Client: Which surface does this antibody Fv cover on its target, a bacterial group-specific protein?
Target: MDIYHIKTIKEWNMIETLKKQIEDSYYWDARVKALDCNYFGDEVKLVYEDNDEEIIYQFEGCYKIKIEHSIECPKDTPSKELRVTQIPYFMQDVEVNEVILGDKRYLEFKINMYPIELYIVCSKFTIC
Starting Fv: VH: EVQLVESGGGLVKPGGSLKLSCAASGFNVLYDRMSWVRQSPEKRLEWVATIRPMRDLIYYPDSVKGRFTISRDNAKNTLYLQMSSLRSDDTAIYYCTRWEFGQTKTGYWGQGTILTVSS VL: DIVVTQSPKFMSTSAGDRVSITCKARQDVRNLLNWYQQKPGQSPKLLIYRASNRHTGVPDRFTGSGSGTDFTLTISSVQSEDVADYFCQQITKYSTTFGAGTKLELK

This is the structural model for those sequences.
Amino acid sequence: MDIYHIKTIKEWNMIETLKKQIEDSYYWDARVKALDCNYFGDEVKLVYEDNDEEIIYQFEGCYKIKIEHSIECPKDTPSKELRVTQIPYFMQDVEVNEVILGDKRYLEFKINMYPIELYIVCSKFTIC
Amino acid sequence: EVQLVESGGGLVKPGGSLKLSCAASGFNVLYDRMSWVRQSPEKRLEWVATIRPMRDLIYYPDSVKGRFTISRDNAKNTLYLQMSSLRSDDTAIYYCTRWEFGQTKTGYWGQGTILTVSS
Amino acid sequence: DIVVTQSPKFMSTSAGDRVSITCKARQDVRNLLNWYQQKPGQSPKLLIYRASNRHTGVPDRFTGSGSGTDFTLTISSVQSEDVADYFCQQITKYSTTFGAGTKLELK
Repeated sequence: MDIYHIKTIKEWNMIETLKKQIEDSYYWDARVKALDCNYFGDEVKLVYEDNDEEIIYQFEGCYKIKIEHSIECPKDTPSKELRVTQIPYFMQDVEVNEVILGDKRYLEFKINMYPIELYIVCSKFTIC
Repeated sequence: EVQLVESGGGLVKPGGSLKLSCAASGFNVLYDRMSWVRQSPEKRLEWVATIRPMRDLIYYPDSVKGRFTISRDNAKNTLYLQMSSLRSDDTAIYYCTRWEFGQTKTGYWGQGTILTVSS
Repeated sequence: DIVVTQSPKFMSTSAGDRVSITCKARQDVRNLLNWYQQKPGQSPKLLIYRASNRHTGVPDRFTGSGSGTDFTLTISSVQSEDVADYFCQQITKYSTTFGAGTKLELK
């Protein structure tokens, strides 16, 4: 296998490995506990429950962050006053793609947790 | 304190229709993944419908797709299964189930309601 | 849909014996496999979730093991109240499949 094929296989394996890690976290319908935007948008932290444990999606080197939160009517109870079992945000879909701008690679995420839609373009992503 | 109580089962002729209900208490049906699971007279367990929390995102196996409809009424805290074009192999005990945190365990099952499809 | 094959279909044993029930998945399902007990006239009761975790109130004699494609439920010392049907359950994204069941009887 030549150098070009070796590089292509490494690149394919990296994005496919990341997709597998996300699927292995088994996020579907898990209750979201936190969504934090830190350092003016440099970092985003998304936390959801897995039984009695927490799973953390950490996004670093964020170049774009869009958080859309649309509700049909004002809440009767503010989210900060909800008990954990009352939090109405759940992991629905996570899509990740590789985006190449110039000669640099970035990760593009689209994450649905109705009524929140996240769009994040970042250089680094980890699951803890 | 969590309770699931199914009702609405009965005897129906092939081609008929029936709507099952599952009255829930101790939790909000909107905030959990809910499913219907049936058990044949031969004791085989088969999942037949799932509805996701917060939205009507709904999934069925091919065996019932197009014939069964899961729904919920949040004001009554009740889950439903509308069944149509019933066949003899739909004869079963139908259980309402609640998924717990982490959505990987179904620790809450109702007692079931019996559907018999027979001429 | 991921097919799971459960064996044996029937098991006759003596009180105090150690028994094992197996469940094989066609594909790697990591640890997403549960075990249920069902006594006559009752709904299924969760015993083990995620291959090896006991549900609340389940006696220590019930042990789940395995990962990937091969899973085992072990009862270390069968008691009379363990006479029941046992089912494994594999979980995918939004769906689930069950094994055909194992009927446990005492001699």

Consultant: Mostly loops: the aromatic and acidic stretch from Tyr26 to Asp29, flanked by Asp24, Asp50 and Asn51, and a patch around Pro88, Phe90 and Tyr114. Antibody residues are marked heavy or light, numbered sequentially along each chain; unmarked residues are the target's. All structures and binding effects here are computed, not measured, and may be mistaken.

Client: What does heavy Arg33→His/light Leu32→Thr do?

Consultant: It is expected to hurt. In CDR-H1, histidine trades arginine's Asp29 salt bridge and Tyr26 hydrogen bond for a hydrogen bond to Asp29. In CDR-L1, the smaller threonine loses leucine's packing against Tyr26, and the pose shifts.

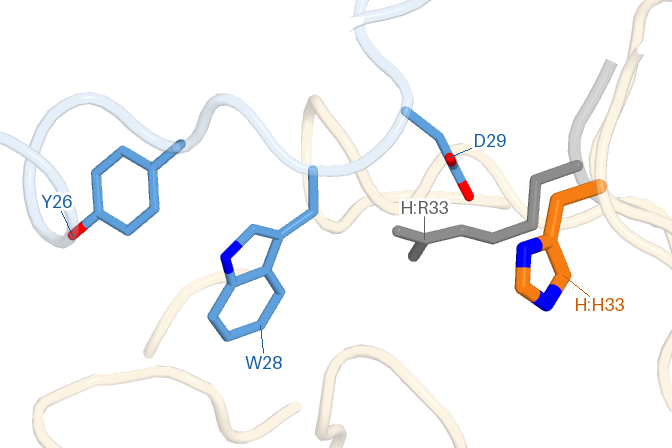
Heavy Arg33→His near Tyr26, Trp28 and Asp29, with the old side chain gray, the new one orange and target residues blue. Each close-up shows one of several predicted models, with close polar atoms joined by dashes; only those that persist from model to model count as bonds in the text.

Client: And heavy Arg33→Ile/light Leu32→Phe?

Consultant: A large predicted loss. No reliable pose emerges, so the new contacts are unknown. Isoleucine cannot pair with Asp29's charge, though the bulkier phenylalanine may also contribute.

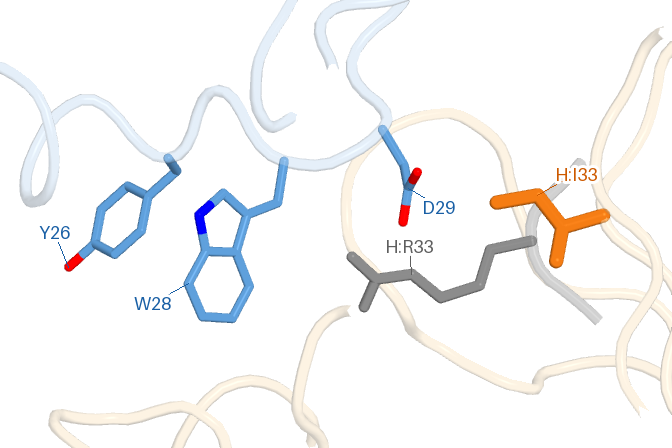
Heavy Arg33→Ile near Tyr26, Trp28 and Asp29.

Client: What about light Arg50→Leu/light Lys93→Leu?

Consultant: The prediction is a loss. CDR-L2 gives up its salt bridge to Asp50. In CDR-L3, leucine still lies against Trp28, but the backbone hydrogen bond to Tyr26 disappears. Removing positive charges probably suits this acidic surface poorly.

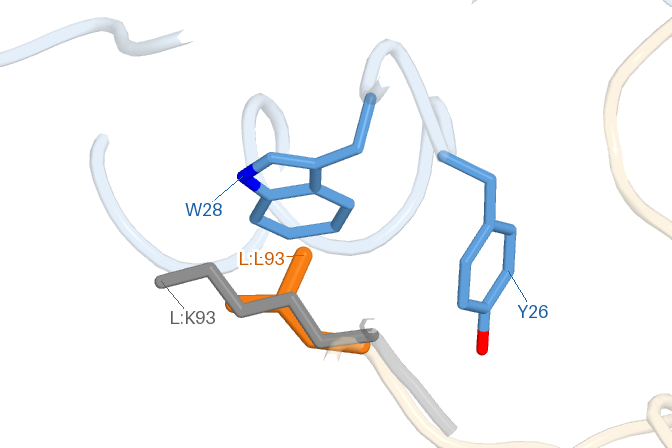
Light Lys93→Leu beside Tyr26 and Trp28.

Client: How does heavy Arg33→His/heavy Arg55→His fare?

Consultant: This pair is expected to hurt. Heavy His55, in CDR-H2, keeps arginine's contact with Tyr114, but heavy His33 again offers Asp29 only a hydrogen bond. The pose moves, and the light chain loses contacts with Asp24 and Tyr26.

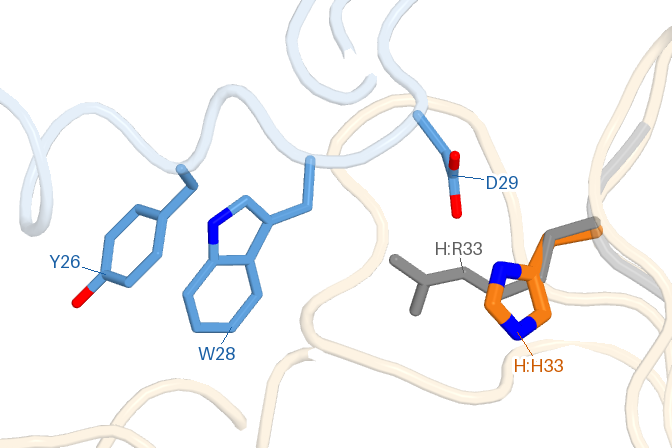
Heavy Arg33→His with Tyr26, Trp28 and Asp29.

Client: Take heavy Pro53→His/heavy Gln103→Ile.

Consultant: That should hurt badly, and the model cannot place the antibody with confidence. The proline rests against Asp29 and Phe90, and the CDR-H3 glutamine against Asp29. Either replacement might crowd that area.

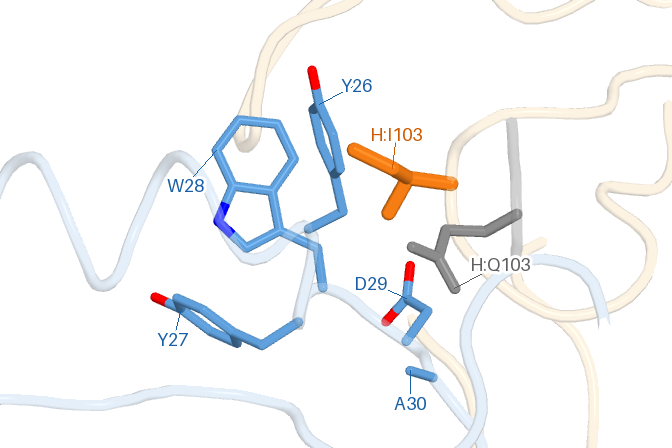
Heavy Gln103→Ile beside the loop from Tyr26 to Ala30.

Client: What happens with heavy Gly102→Asn/light Arg30→Ser?

Consultant: A predicted gain, so this becomes the parent sequence. The CDR-H3 glycine only grazes the target, whereas asparagine's amide hydrogen-bonds to Asp50 and the Tyr26 backbone. Light Ser30 replaces a salt bridge to Asp24 with hydrogen bonds to Lys20 and Asp24. Contacts around Tyr26 rearrange, with light Asn31 gaining a hydrogen bond and heavy Arg33 losing one. Filling the space beside glycine plausibly helps, but neither mutation is tested alone.

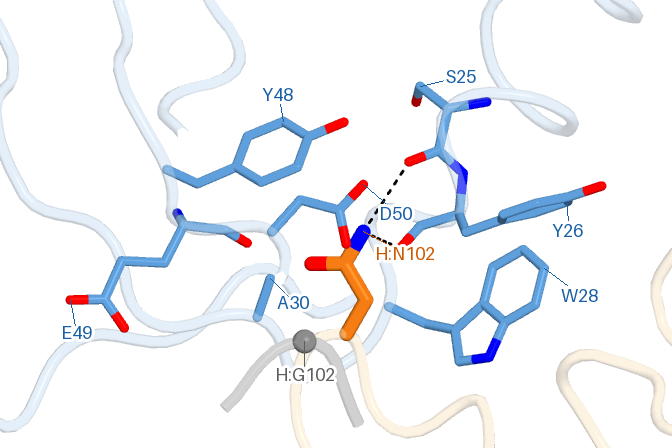
Heavy Gly102→Asn among Tyr26, Trp28, Glu49 and Asp50.

Client: From that parent, heavy Arg52→Lys/heavy Leu57→Ile?

Consultant: Conservative as it looks, it is expected to hurt. The CDR-H2 arginine bridges Asp29 and Asp93 and hydrogen-bonds to the Gln92 backbone. Lysine holds only Asp29, probably because its single amine cannot span what a guanidinium can. Isoleucine also largely loses leucine's contact with Gln92.

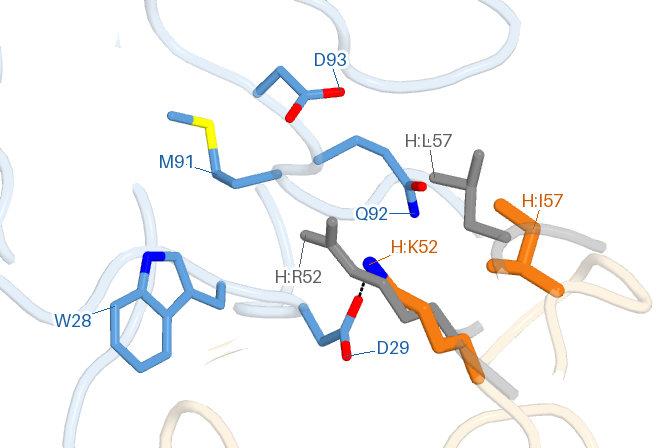
Heavy Arg52→Lys/heavy Leu57→Ile near Asp29, Gln92 and Asp93.

Client: And heavy Phe101→Ile/light Thr92→Lys?

Consultant: This round gives a predicted loss. Isoleucine drops the CDR-H3 ring's contact with Asn51. The CDR-L3 lysine finds a salt bridge to Glu23, where threonine only brushes Trp28, but light Asn31 lets go of Tyr26 and light Leu32 of Trp28. The new bridge apparently does not compensate.

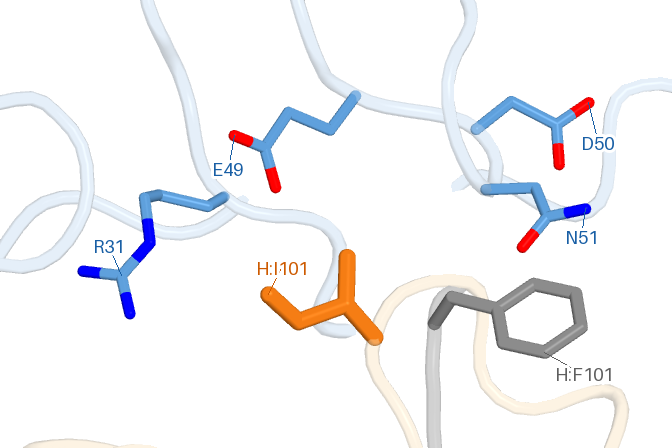
Heavy Phe101→Ile near Glu49, Asp50 and Asn51.

Client: What about heavy Arg52→His/heavy Gln103→Leu?

Consultant: Binding is expected to suffer. Histidine hydrogen-bonds to Asp29 but forms neither of arginine's salt bridges. Leucine loses glutamine's packing against Trp28 and Asp29, along with its hydrogen bond to the Asp29 backbone.

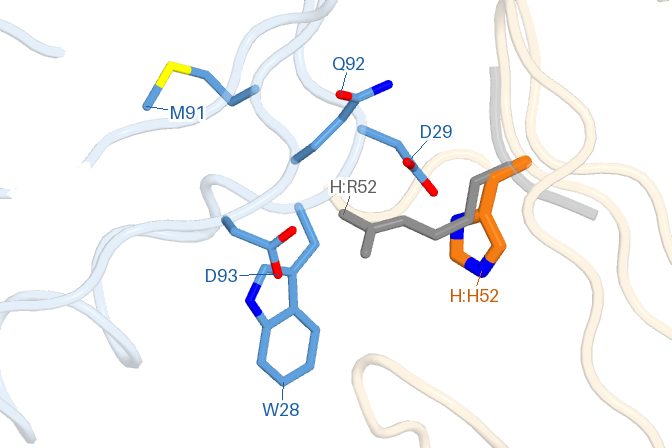
Heavy Arg52→His near Asp29, Gln92 and Asp93.

Client: How about heavy Tyr31→Phe/heavy Phe101→Gly?

Consultant: Essentially no predicted change, so the parent stays. In CDR-H1, phenylalanine covers Pro88 and Phe90 as tyrosine does, suggesting the hydroxyl is dispensable. Glycine nearly abandons Asn51, so that contact may matter little, although heavy Met54 newly reaches Tyr114 and could offset it.

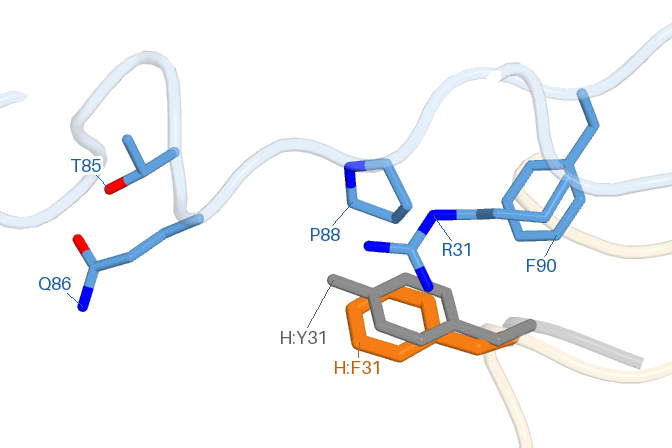
Heavy Tyr31→Phe beside Gln86, Pro88 and Phe90.

Client: And heavy Pro53→Asp/heavy Arg55→Ser?

Consultant: A steep predicted loss, with no dependable pose. Aspartate would put a negative charge where proline touches Asp29 and Phe90, and serine may be too short to reach Tyr114.

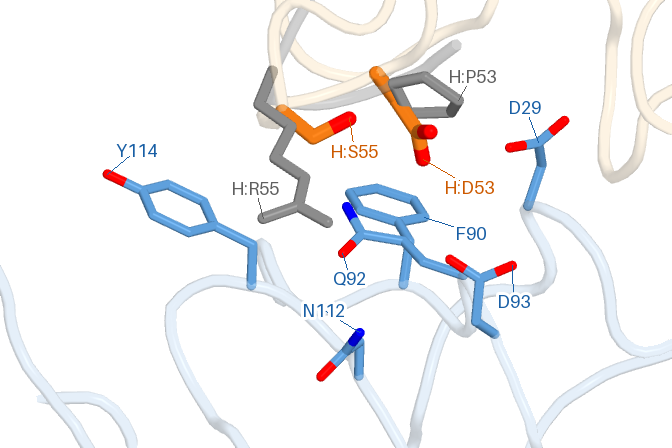
Heavy Pro53→Asp/heavy Arg55→Ser near Asp29, Phe90 and Tyr114.

Client: What does heavy Tyr31→Lys/heavy Arg55→Phe give?

Consultant: It is expected to hurt severely. Lysine keeps Phe90 and hydrogen-bonds to the Gln86 backbone but leaves Pro88, while phenylalanine still contacts Tyr114. A charged chain probably suits this nonpolar patch less than a ring does, though the contacts hardly explain so large a drop.

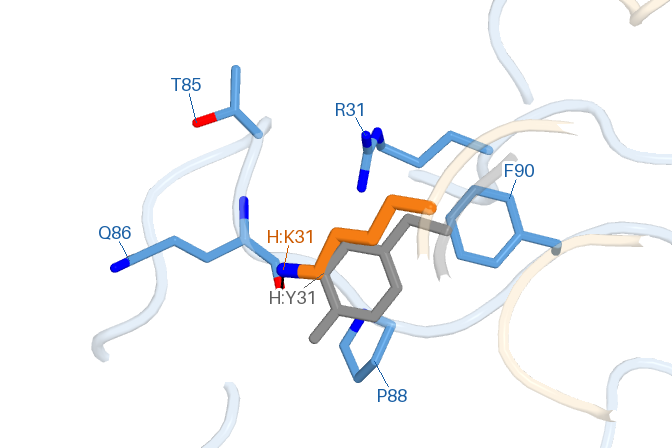
Heavy Tyr31→Lys beside Gln86, Pro88 and Phe90.

Client: Consider heavy Pro53→Leu/heavy Gln103→Asn/light Leu32→Asn.

Consultant: Together they bring a predicted loss. Heavy Leu53 preserves proline's contacts, but heavy Asn103, shorter than glutamine, keeps Trp28 and loses Asp29. Light Asn32 scarcely meets Tyr26 and Trp28, rings that likely prefer leucine's nonpolar surface.

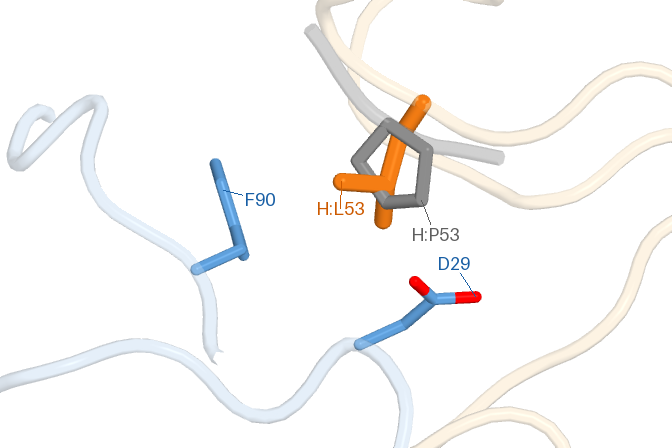
Heavy Pro53→Leu against Asp29 and Phe90.

Client: And heavy Arg33→Val/light Arg50→Tyr?

Consultant: The predicted loss is large, and the pose is uncertain. Neither replacement is charged, so the salt bridges these arginines make to Asp29 and Asp50 cannot form.

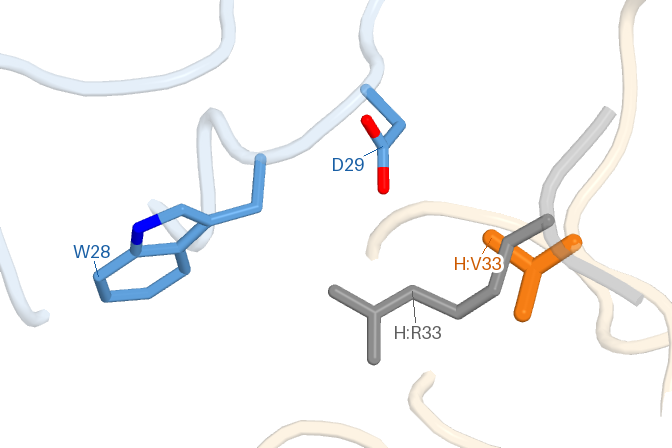
Heavy Arg33→Val near Trp28 and Asp29.

Client: What about heavy Tyr31→His/heavy Arg33→Tyr?

Consultant: That is expected to hurt greatly, leaving no trustworthy pose. Tyrosine cannot replace arginine's charge at Asp29, and histidine is a more polar partner for Pro88 and Phe90. Either could be responsible.

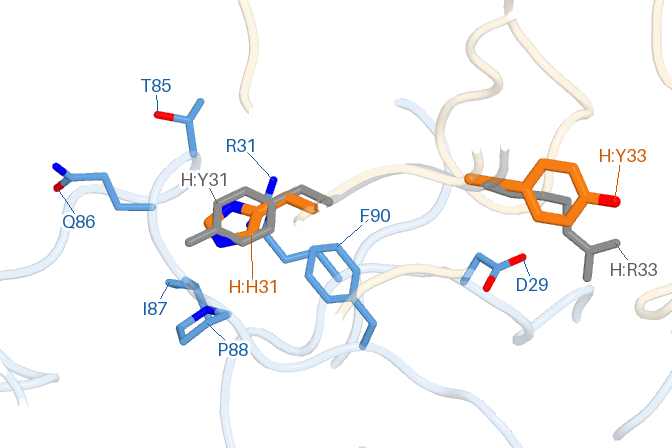
Heavy Tyr31→His/heavy Arg33→Tyr near Asp29, Pro88 and Phe90.

Client: How does heavy Gln103→Ala/light Asn31→Asp fare?

Consultant: It is expected to help, and both mutations join the parent sequence. Alanine gives up glutamine's hydrogen bond but still touches Asp29, and the backbones of heavy Ala103 and heavy Asn102 now hydrogen-bond to Trp28. A small side chain may let CDR-H3 settle closer. Light Asp31 keeps asparagine's Tyr26 contacts and adds a backbone hydrogen bond, so credit cannot be divided.

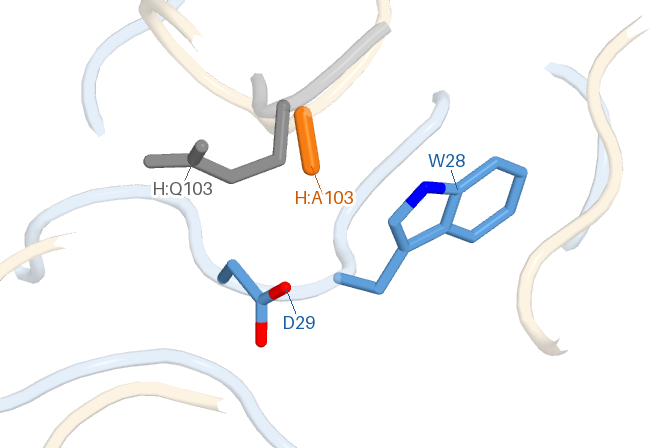
Heavy Gln103→Ala beside Trp28 and Asp29.

Client: And heavy Tyr31→Phe/heavy Asp32→Tyr/heavy Arg55→Ile?

Consultant: A predicted gain, and it is carried forward. Phenylalanine adds Gln86 to its contacts with Pro88 and Phe90. Isoleucine keeps Tyr114 and picks up Gln92, which heavy Leu57 releases. Heavy Tyr32 only skims Arg31, where aspartate has no lasting contact, and heavy Asn102 loses its bond to Trp28. Better nonpolar packing is a plausible cause, but no single mutation is isolated.

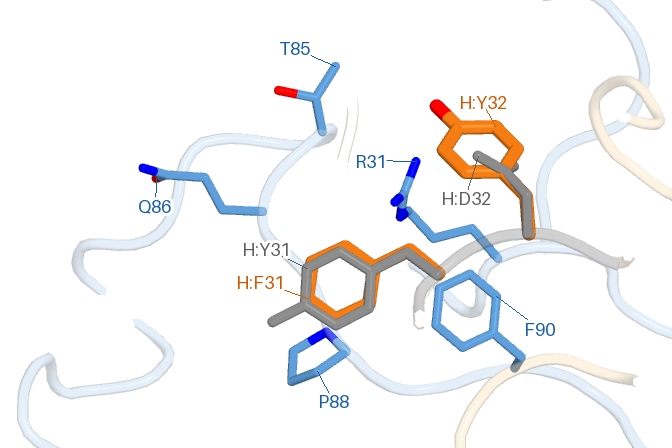
Heavy Tyr31→Phe/heavy Asp32→Tyr near Arg31, Gln86, Pro88 and Phe90.

Client: Which design comes out best overall?

Consultant: That one, with a confidently modelled interface and a large predicted gain over the start. It carries heavy Tyr31→Phe/Asp32→Tyr/Arg55→Ile/Gly102→Asn/Gln103→Ala and light Arg30→Ser/Asn31→Asp.
Final Fv: VH: EVQLVESGGGLVKPGGSLKLSCAASGFNVLFYRMSWVRQSPEKRLEWVATIRPMIDLIYYPDSVKGRFTISRDNAKNTLYLQMSSLRSDDTAIYYCTRWEFNATKTGYWGQGTILTVSS VL: DIVVTQSPKFMSTSAGDRVSITCKARQDVSDLLNWYQQKPGQSPKLLIYRASNRHTGVPDRFTGSGSGTDFTLTISSVQSEDVADYFCQQITKYSTTFGAGTKLELK

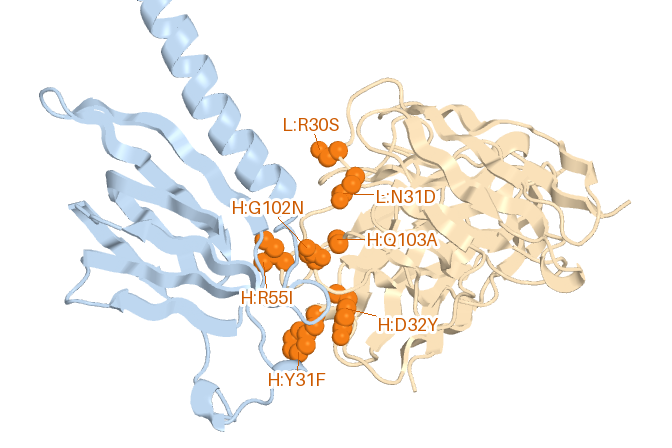
The whole final complex, target pale blue and binder pale orange, with side chains that differ from the start as orange spheres.

Client: So what does this target want from a binder?

Consultant: The predictions favor arginines facing its aspartates: heavy Arg33 at Asp29, heavy Arg52 between Asp29 and Asp93, and light Arg50 at Asp50. Around Tyr26 and Trp28, they favor nonpolar light Leu32, hydrogen bonding from heavy Asn102 and light Asp31, and a small heavy Ala103, with light Ser30 near Lys20 and Asp24. The patch at Pro88, Phe90 and Tyr114 suits an aromatic ring at heavy 31 and nonpolar heavy Pro53, Met54 and Ile55.

Since mutations come in groups, individual preferences remain inferences. Still, the predictions argue against replacing those three arginines or heavy Pro53, putting lysine or histidine at heavy 31, placing a branched nonpolar side chain at heavy 103, or making light 32 polar.